Biochemist: The target is ADP-ribose 1''-phosphate phosphatase from Helotiales, possibly one domain of it: MMKLDIPRPHLVGDTGQFIHSSPCGRYQIWRAVIPTFPAEAIVNATNRQMILNTSIVPGGEFQIIRAAGNGLKEYLYETYGSGSGLPVGEAITTPSFEMANCWFLIHVNGPNYRMRTRRTLPLLKQQLADCYRRCLEEADKHGIKSIAFPCLSTGATLGWPRAVAARIGIDTMRRWFNHPIFGQRRRERIPGPIFFLADPVGPYSHQEEAWLAAFK

The starting design is a 71-residue minibinder: MNERVLRRLFRKFFRENYRIPESVFRILLGGGDVDDFTPEEQRVFRIRQKFAIFLPDFVERELQRLLRRLR

The two are predicted to dock like this:
Amino acid sequence: MMKLDIPRPHLVGDTGQFIHSSPCGRYQIWRAVIPTFPAEAIVNATNRQMILNTSIVPGGEFQIIRAAGNGLKEYLYETYGSGSGLPVGEAITTPSFEMANCWFLIHVNGPNYRMRTRRTLPLLKQQLADCYRRCLEEADKHGIKSIAFPCLSTGATLGWPRAVAARIGIDTMRRWFNHPIFGQRRRERIPGPIFFLADPVGPYSHQEEAWLAAFK
Amino acid sequence: MNERVLRRLFRKFFRENYRIPESVFRILLGGGDVDDFTPEEQRVFRIRQKFAIFLPDFVERELQRLLRRLR
Repeated sequence: MMKLDIPRPHLVGDTGQFIHSSPCGRYQIWRAVIPTFPAEAIVNATNRQMILNTSIVPGGEFQIIRAAGNGLKEYLYETYGSGSGLPVGEAITTPSFEMANCWFLIHVNGPNYRMRTRRTLPLLKQQLADCYRRCLEEADKHGIKSIAFPCLSTGATLGWPRAVAARIGIDTMRRWFNHPIFGQRRRERIPGPIFFLADPVGPYSHQEEAWLAAFK
Repeated sequence: MNERVLRRLFRKFFRENYRIPESVFRILLGGGDVDDFTPEEQRVFRIRQKFAIFLPDFVERELQRLLRRLR
């Protein structure tokens, strides 16, 4: 039987504009749009039903569905359409299907800041941190070496203040990679870069400032 | 990862194994320089590779089976 010798495809995408790198190079901030940014995995913000069919939101979720093609929708429907869905703070991994800029999509369900109370806010912060941790666990599970994150949950629907959301994300990354017991192995298995993306247009252009401030 | 659904989607993408031109199948099986592929060939190659990340043995066997049918 003849064995196939087909090399892995190169990632094809548009990096946009470099803004900042941590001294070790692990954490990078780019002014770029997530559906075309080249990384082994792209993080896709979704909801419990993983309903990817919305015409209302001009954000990354709709653009990712369009870029990945109908195969992603069929996969999600067949796999999750009859179950309890994706809980807040949880993540799952799929192929990127027709997207050329990545091999994997990591789908994550962020908490709704607009539903906060004084009593519930600590839980919502923990759930947002869980989103980043679960994405890193999914990356480790699948041998993913680089990941691009949007500023999770800061859109109009979920409403997180950009500075708060960015700090939670960066602090979670630092705790994960600098864990006193597991940190060295985690850094070896996921050498990075970890990309934090800032949308270059519209009223959401302040994401860059939020990422930069969180690194301080 | 739902392997049953991924297997079905792989077969659907190649749509009963005969909707993709033979030249594309031969490239997928024999490799080659991706930079020399047409845009459609590159698309097919990328989709094949993404399925192979999750289902490497299945994808290889399916492509070999399809090549034998073309002979």

How does it sit?

Structural biologist: Its first helix lies against the target helix carrying E74, Y75 and E78. Its second meets the target's N-terminal loop and the stretch from T94 to F104. All structures and outcomes here are computed, not measured.

Biochemist: What do M1E and R43M together do to binding?

Structural biologist: Decline, as predicted against the starting design. Binder M1 packed on target Y75, T93 and T94, and binder R43 formed a salt bridge with target E98. The variant has no reliable pose, and either mutation could be responsible.

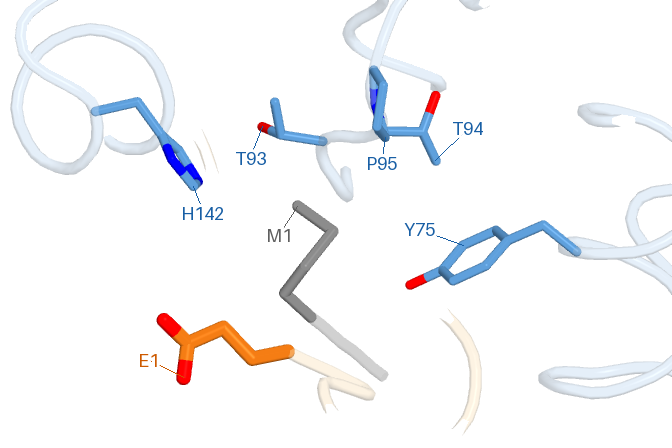
M1E near target Y75, T93 and T94, with the old side chain gray, the new one orange and target residues blue. Only one of the repeated predictions is pictured each time, with dashes for its possible hydrogen bonds; the text follows the consensus of the predictions, so the two can differ.

Biochemist: How does F54L affect affinity?

Structural biologist: Predicted affinity falls sharply. Binder F54, in the second helix, rested on target T94, P95 and F104. With leucine the model cannot place the binder confidently, suggesting that this patch needs the larger, flat ring.

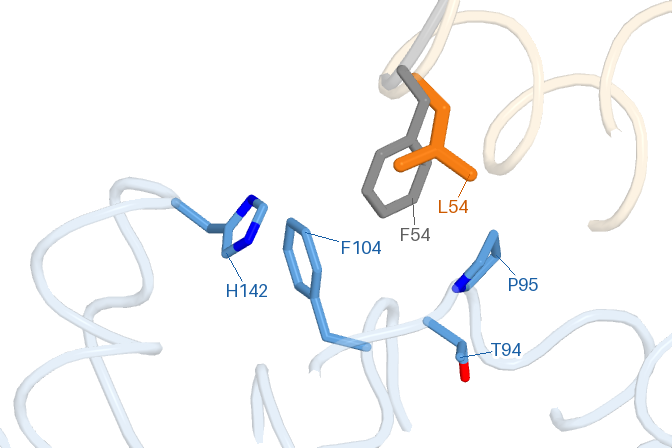
F54L, overlaid on the earlier pose, near target T94, P95 and F104.

Biochemist: Briefly, how does L6I with L9E change binding?

Structural biologist: It severely erodes predicted binding, leaving no trustworthy pose. In the binder's first helix, L6 touched target Y75 and P95, and L9 touched target E74, Y75 and F97. A carboxylate beside E74 and those rings is plausibly costly, though L6I may contribute.

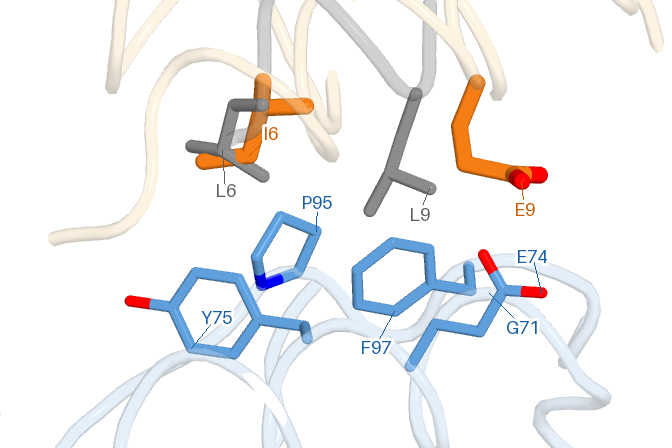
L6I and L9E near target E74, Y75, P95 and F97.

Biochemist: Is the M1Q variant a poorer binder than the current lead?

Structural biologist: Yes, it is predicted to be poorer, and its placement is uncertain. Glutamine is uncharged but polar, so it probably cannot replace methionine's greasy contact with target Y75, T93 and T94. The starting design remains the current lead.

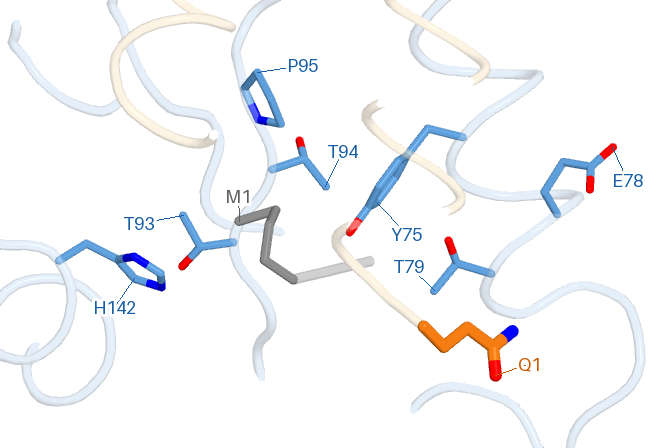
M1Q, overlaid on the earlier pose, near target Y75, T93 and T94.

Biochemist: What do K12R and R48Q do to recognition of the target?

Structural biologist: Predicted recognition improves greatly, making this the current lead. Binder R12 keeps lysine's salt bridge to target E74, and its guanidinium may pair better with the carboxylate. Binder R48 only grazed target L4 and I6, and glutamine makes no lasting contact. Elsewhere, binder L28 and A52 gain target I6 and binder L29 gains target M2, while binder K50 stops packing on target F97. Neither mutation can take sole credit.

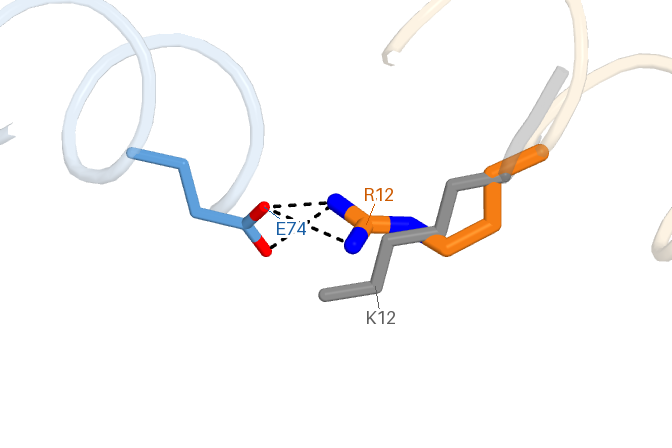
K12R beside target E74.

Biochemist: What is the verdict on V5L, L29I, R46M and Q49L together?

Structural biologist: A steep predicted decline. Binder position 5 loses target Y75 and E78, and position 29 loses target M2. Binder M46 still touches target P9, while L49 gives up a hydrogen bond to the target's P7 backbone and packs on I6 and P9. The losses are too scattered to blame one mutation.

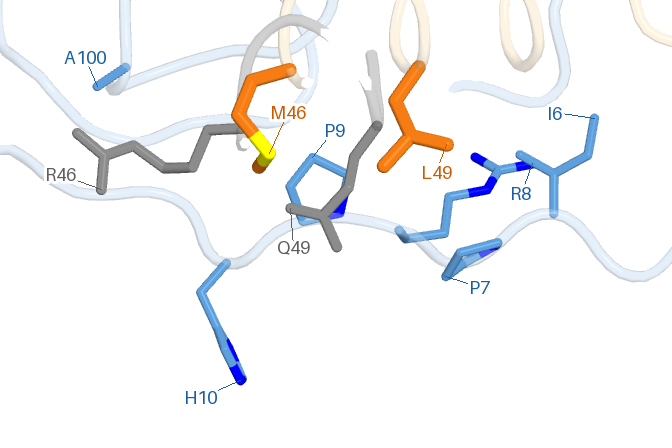
R46M and Q49L near target I6, P7 and P9.

Biochemist: How does affinity respond to R19P with R46Q?

Structural biologist: Modelled affinity decreases. Binder position 46 touches target P9 either way, and binder R43 regains target E98, but binder M1 loses target T93 and binder N2 its hydrogen bond to target T79. Position 19 has no stable target contact, though proline there could disturb the binder's first helix.

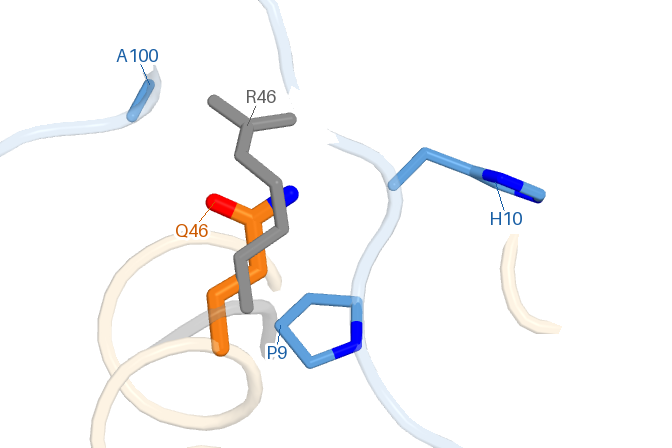
R46Q near target P9, H10 and A100.

Biochemist: What does Q49L alone do to binding?

Structural biologist: It erodes predicted binding. The leucine, in the binder's second helix, lies along target I6, P7, R8 and P9 but cannot hydrogen-bond to the P7 backbone. In this setting, the extra packing apparently does not repay that loss.

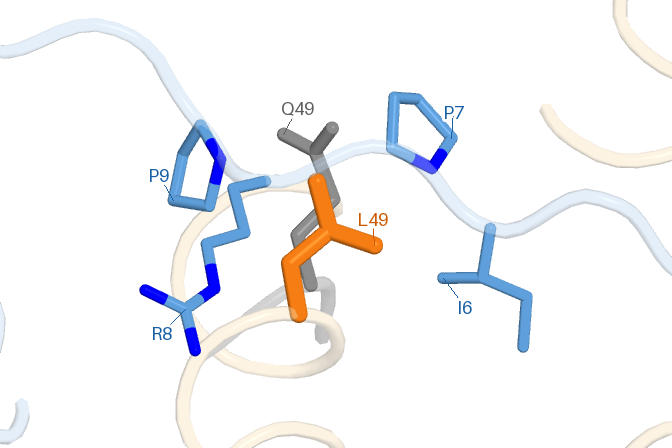
Q49L beside target I6, P7, R8 and P9.

Biochemist: Is the variant with P21L, R46Q, I53L and R61V a poorer binder?

Structural biologist: No, it is predicted to be better and becomes the current lead. Binder Q46 keeps target P9 and now packs on A100 and hydrogen-bonds to its backbone. Binder L53 keeps target W103 and F104 but leaves target R8. Binder R8 and R43 form salt bridges with target E74 and E98, respectively. Binder positions 21 and 61 make no persistent contact, so any effect there is probably indirect. No mutation is isolated.

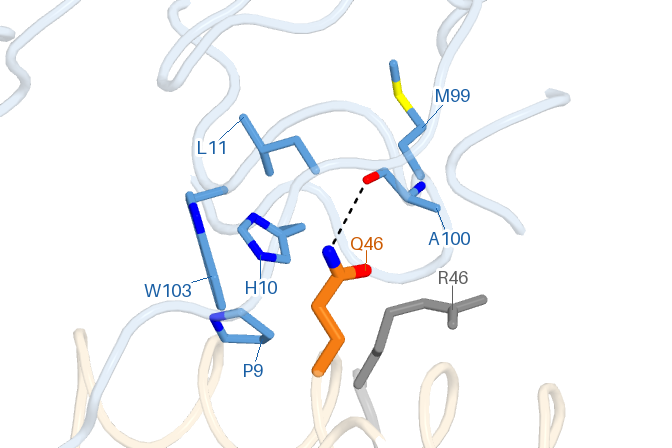
R46Q near target P9, A100 and W103.

Biochemist: Help me understand how L53F affects recognition.

Structural biologist: Recognition is predicted to suffer. Binder L53 touched both target W103 and F104, whereas phenylalanine keeps only F104, and binder R43 loses its bridge to target E98. The rigid ring may fit poorly against those aromatics.

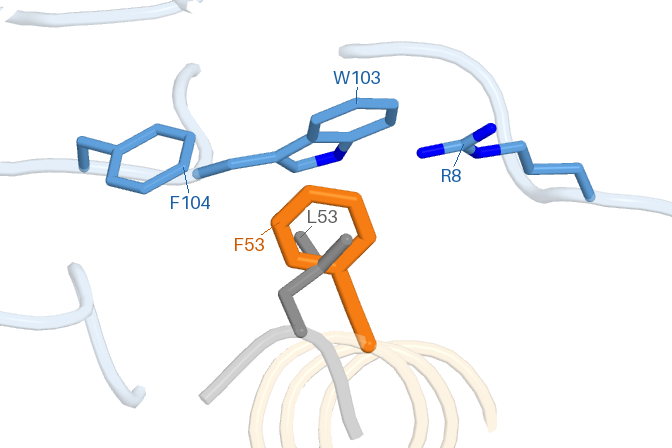
L53F near target R8, W103 and F104.

Biochemist: Can you sum up L6I, F37L, Q46R and Q64R as one variant?

Structural biologist: A large predicted decline. Binder R46 trades target P9 and A100, including the hydrogen bond, for V12. In the binder's third helix, Q64 packed on target M1 and bonded to the M2 backbone, but arginine only brushes them. Binder I6 keeps target Y75 and P95, and position 37 has no regular contact. The lost hydrogen bonds may contribute.

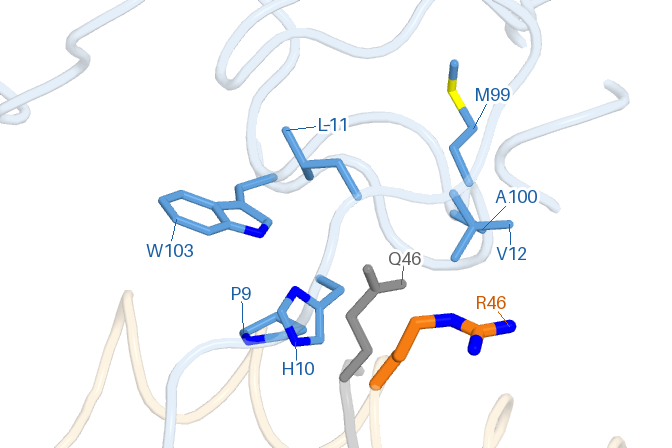
Q46R near target P9, V12 and A100.

Biochemist: What is the effect of Q49L on affinity in the current lead?

Structural biologist: Predicted affinity increases, and this becomes the current lead. Leucine again forfeits the bond to the target's P7 backbone, but keeps the packing on target P9 and W103 that glutamine has in this background. Binder L28 regains target I6, while binder Q46 stops packing on target A100. Sitting against tryptophan may be what suits leucine now, since that contact was absent when the same mutation hurt.

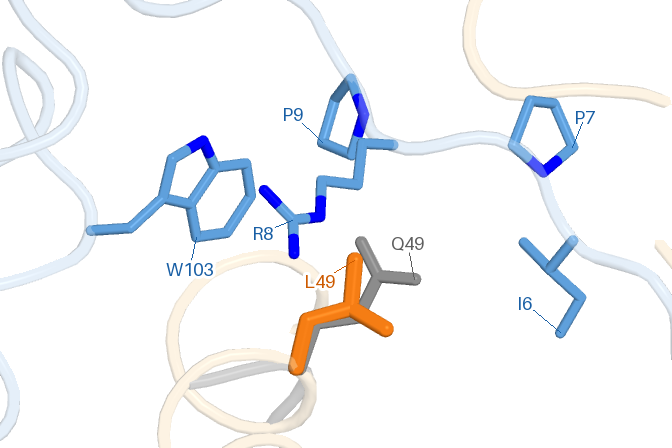
Q49L near target P7, P9 and W103.

Biochemist: How do V5I, F45L, K50S and R71F change binding?

Structural biologist: They strongly erode predicted binding. Binder K50 hydrogen-bonded to target S96 and the backbones of F97 and M99. Serine bonds to S96 and the W103 backbone but loses F97 and M99, perhaps for lack of reach. Binder I5 and L45 keep their predecessors' partners, and position 71 loses a faint touch on target M2. K50S is a suspect, but is not isolated.

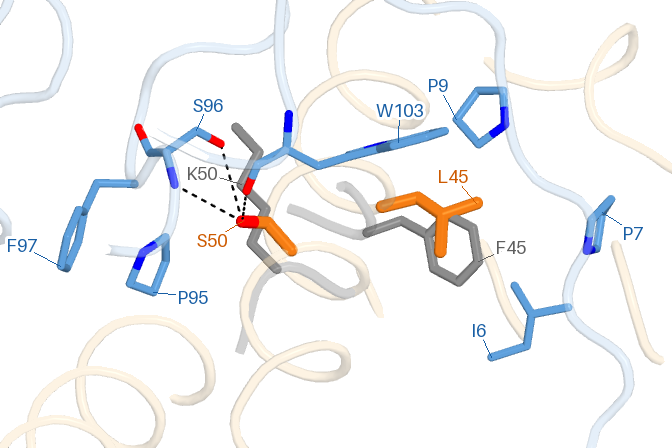
K50S and F45L near target I6, P9, S96, F97 and W103.

Biochemist: Do M1D, R8L, Q46K and E60N make a poorer binder?

Structural biologist: Yes, poorer by prediction. Binder position 8 loses its salt bridges to target E74 and E78, position 1 its light touch on target Y75, and N2 its hydrogen bonds to target Y75 and T79. Binder K46 adds target P9 and the H10 backbone, and binder N60 packs on target M1, but these apparently do not compensate.

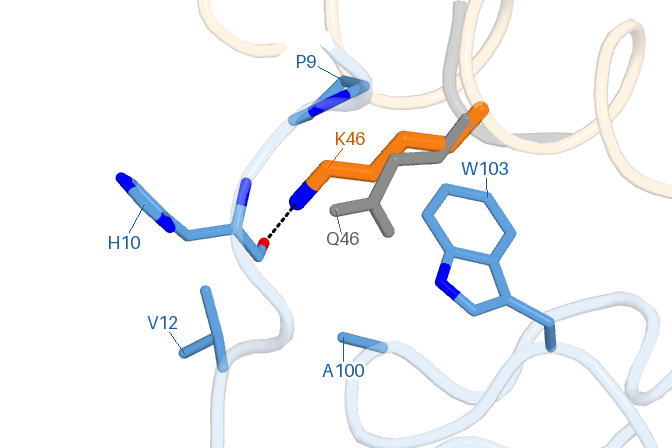
Q46K near target P9, H10 and W103.

Biochemist: How well is the target recognised with L28F and L49I?

Structural biologist: Predicted recognition looks essentially the same, so the current lead stays. Binder F28 touches target I6 as leucine did, and binder I49 keeps target P9 and W103 while adding target R8. Together, these hydrophobic swaps seem tolerated.

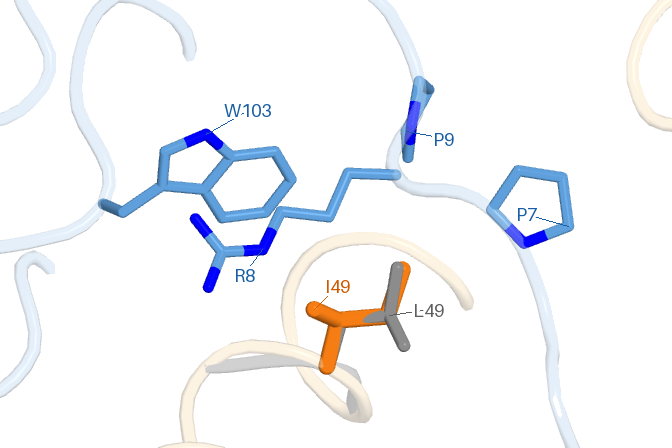
L49I near target R8, P9 and W103.

Biochemist: And the verdict on R8M, R43L, L49M and F54L?

Structural biologist: A steep predicted decline, with no dependable pose. The variant removes the arginines that paired with target E74, E78 and E98, alters the contact with target P9 and W103, and takes the ring off target P95 and F104. F54L was very damaging alone, so it probably contributes.

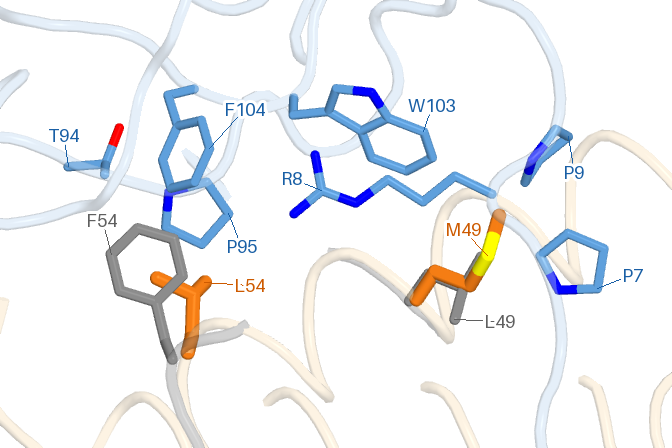
F54L and L49M, overlaid on the earlier pose, near target P9, P95, W103 and F104.

Biochemist: Which design is best overall?

Structural biologist: The one carrying K12R, P21L, R46Q, R48Q, Q49L, I53L and R61V, which has a confidently modelled interface and is predicted to bind far better than the start: MNERVLRRLFRRFFRENYRILESVFRILLGGGDVDDFTPEEQRVFQIQLKFALFLPDFVEVELQRLLRRLR

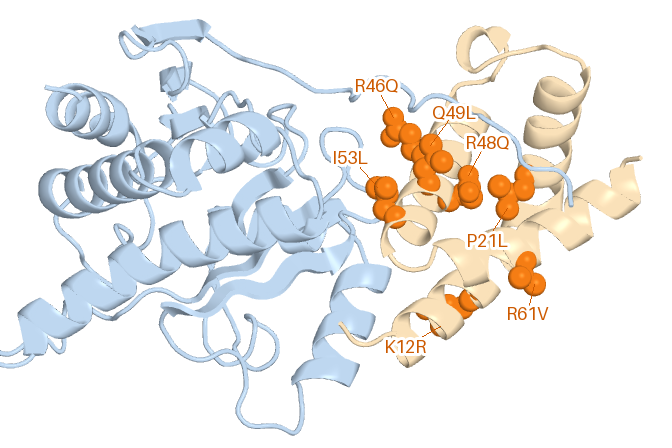
The final complex, with the target pale blue, the binder pale orange and side chains that differ from the start as orange spheres.

Biochemist: So what does this target want from a binder?

Structural biologist: The predictions favor a hydrophobic centre with polar contacts around it. Single mutations support phenylalanine at binder position 54, against target P95 and F104, and leucine over phenylalanine at 53. An aliphatic residue at 49 suits target P9 and W103, but only once the surroundings allow it.

With less direct evidence, they favor nonpolar V5, L6 and L9 on the binder around target Y75, and arginines at binder positions 8, 12 and 43 facing target E74, E78 and E98. Binder K50 supplies a long hydrogen-bond donor for the target's S96 to M99 loop, and binder Q64 bonds to the target's N-terminal backbone.

They disfavor shrinking binder F54 or making binder M1 polar. Variants that put an acid at position 9, shorten K50 or remove those arginines also fare worse, though always alongside other mutations.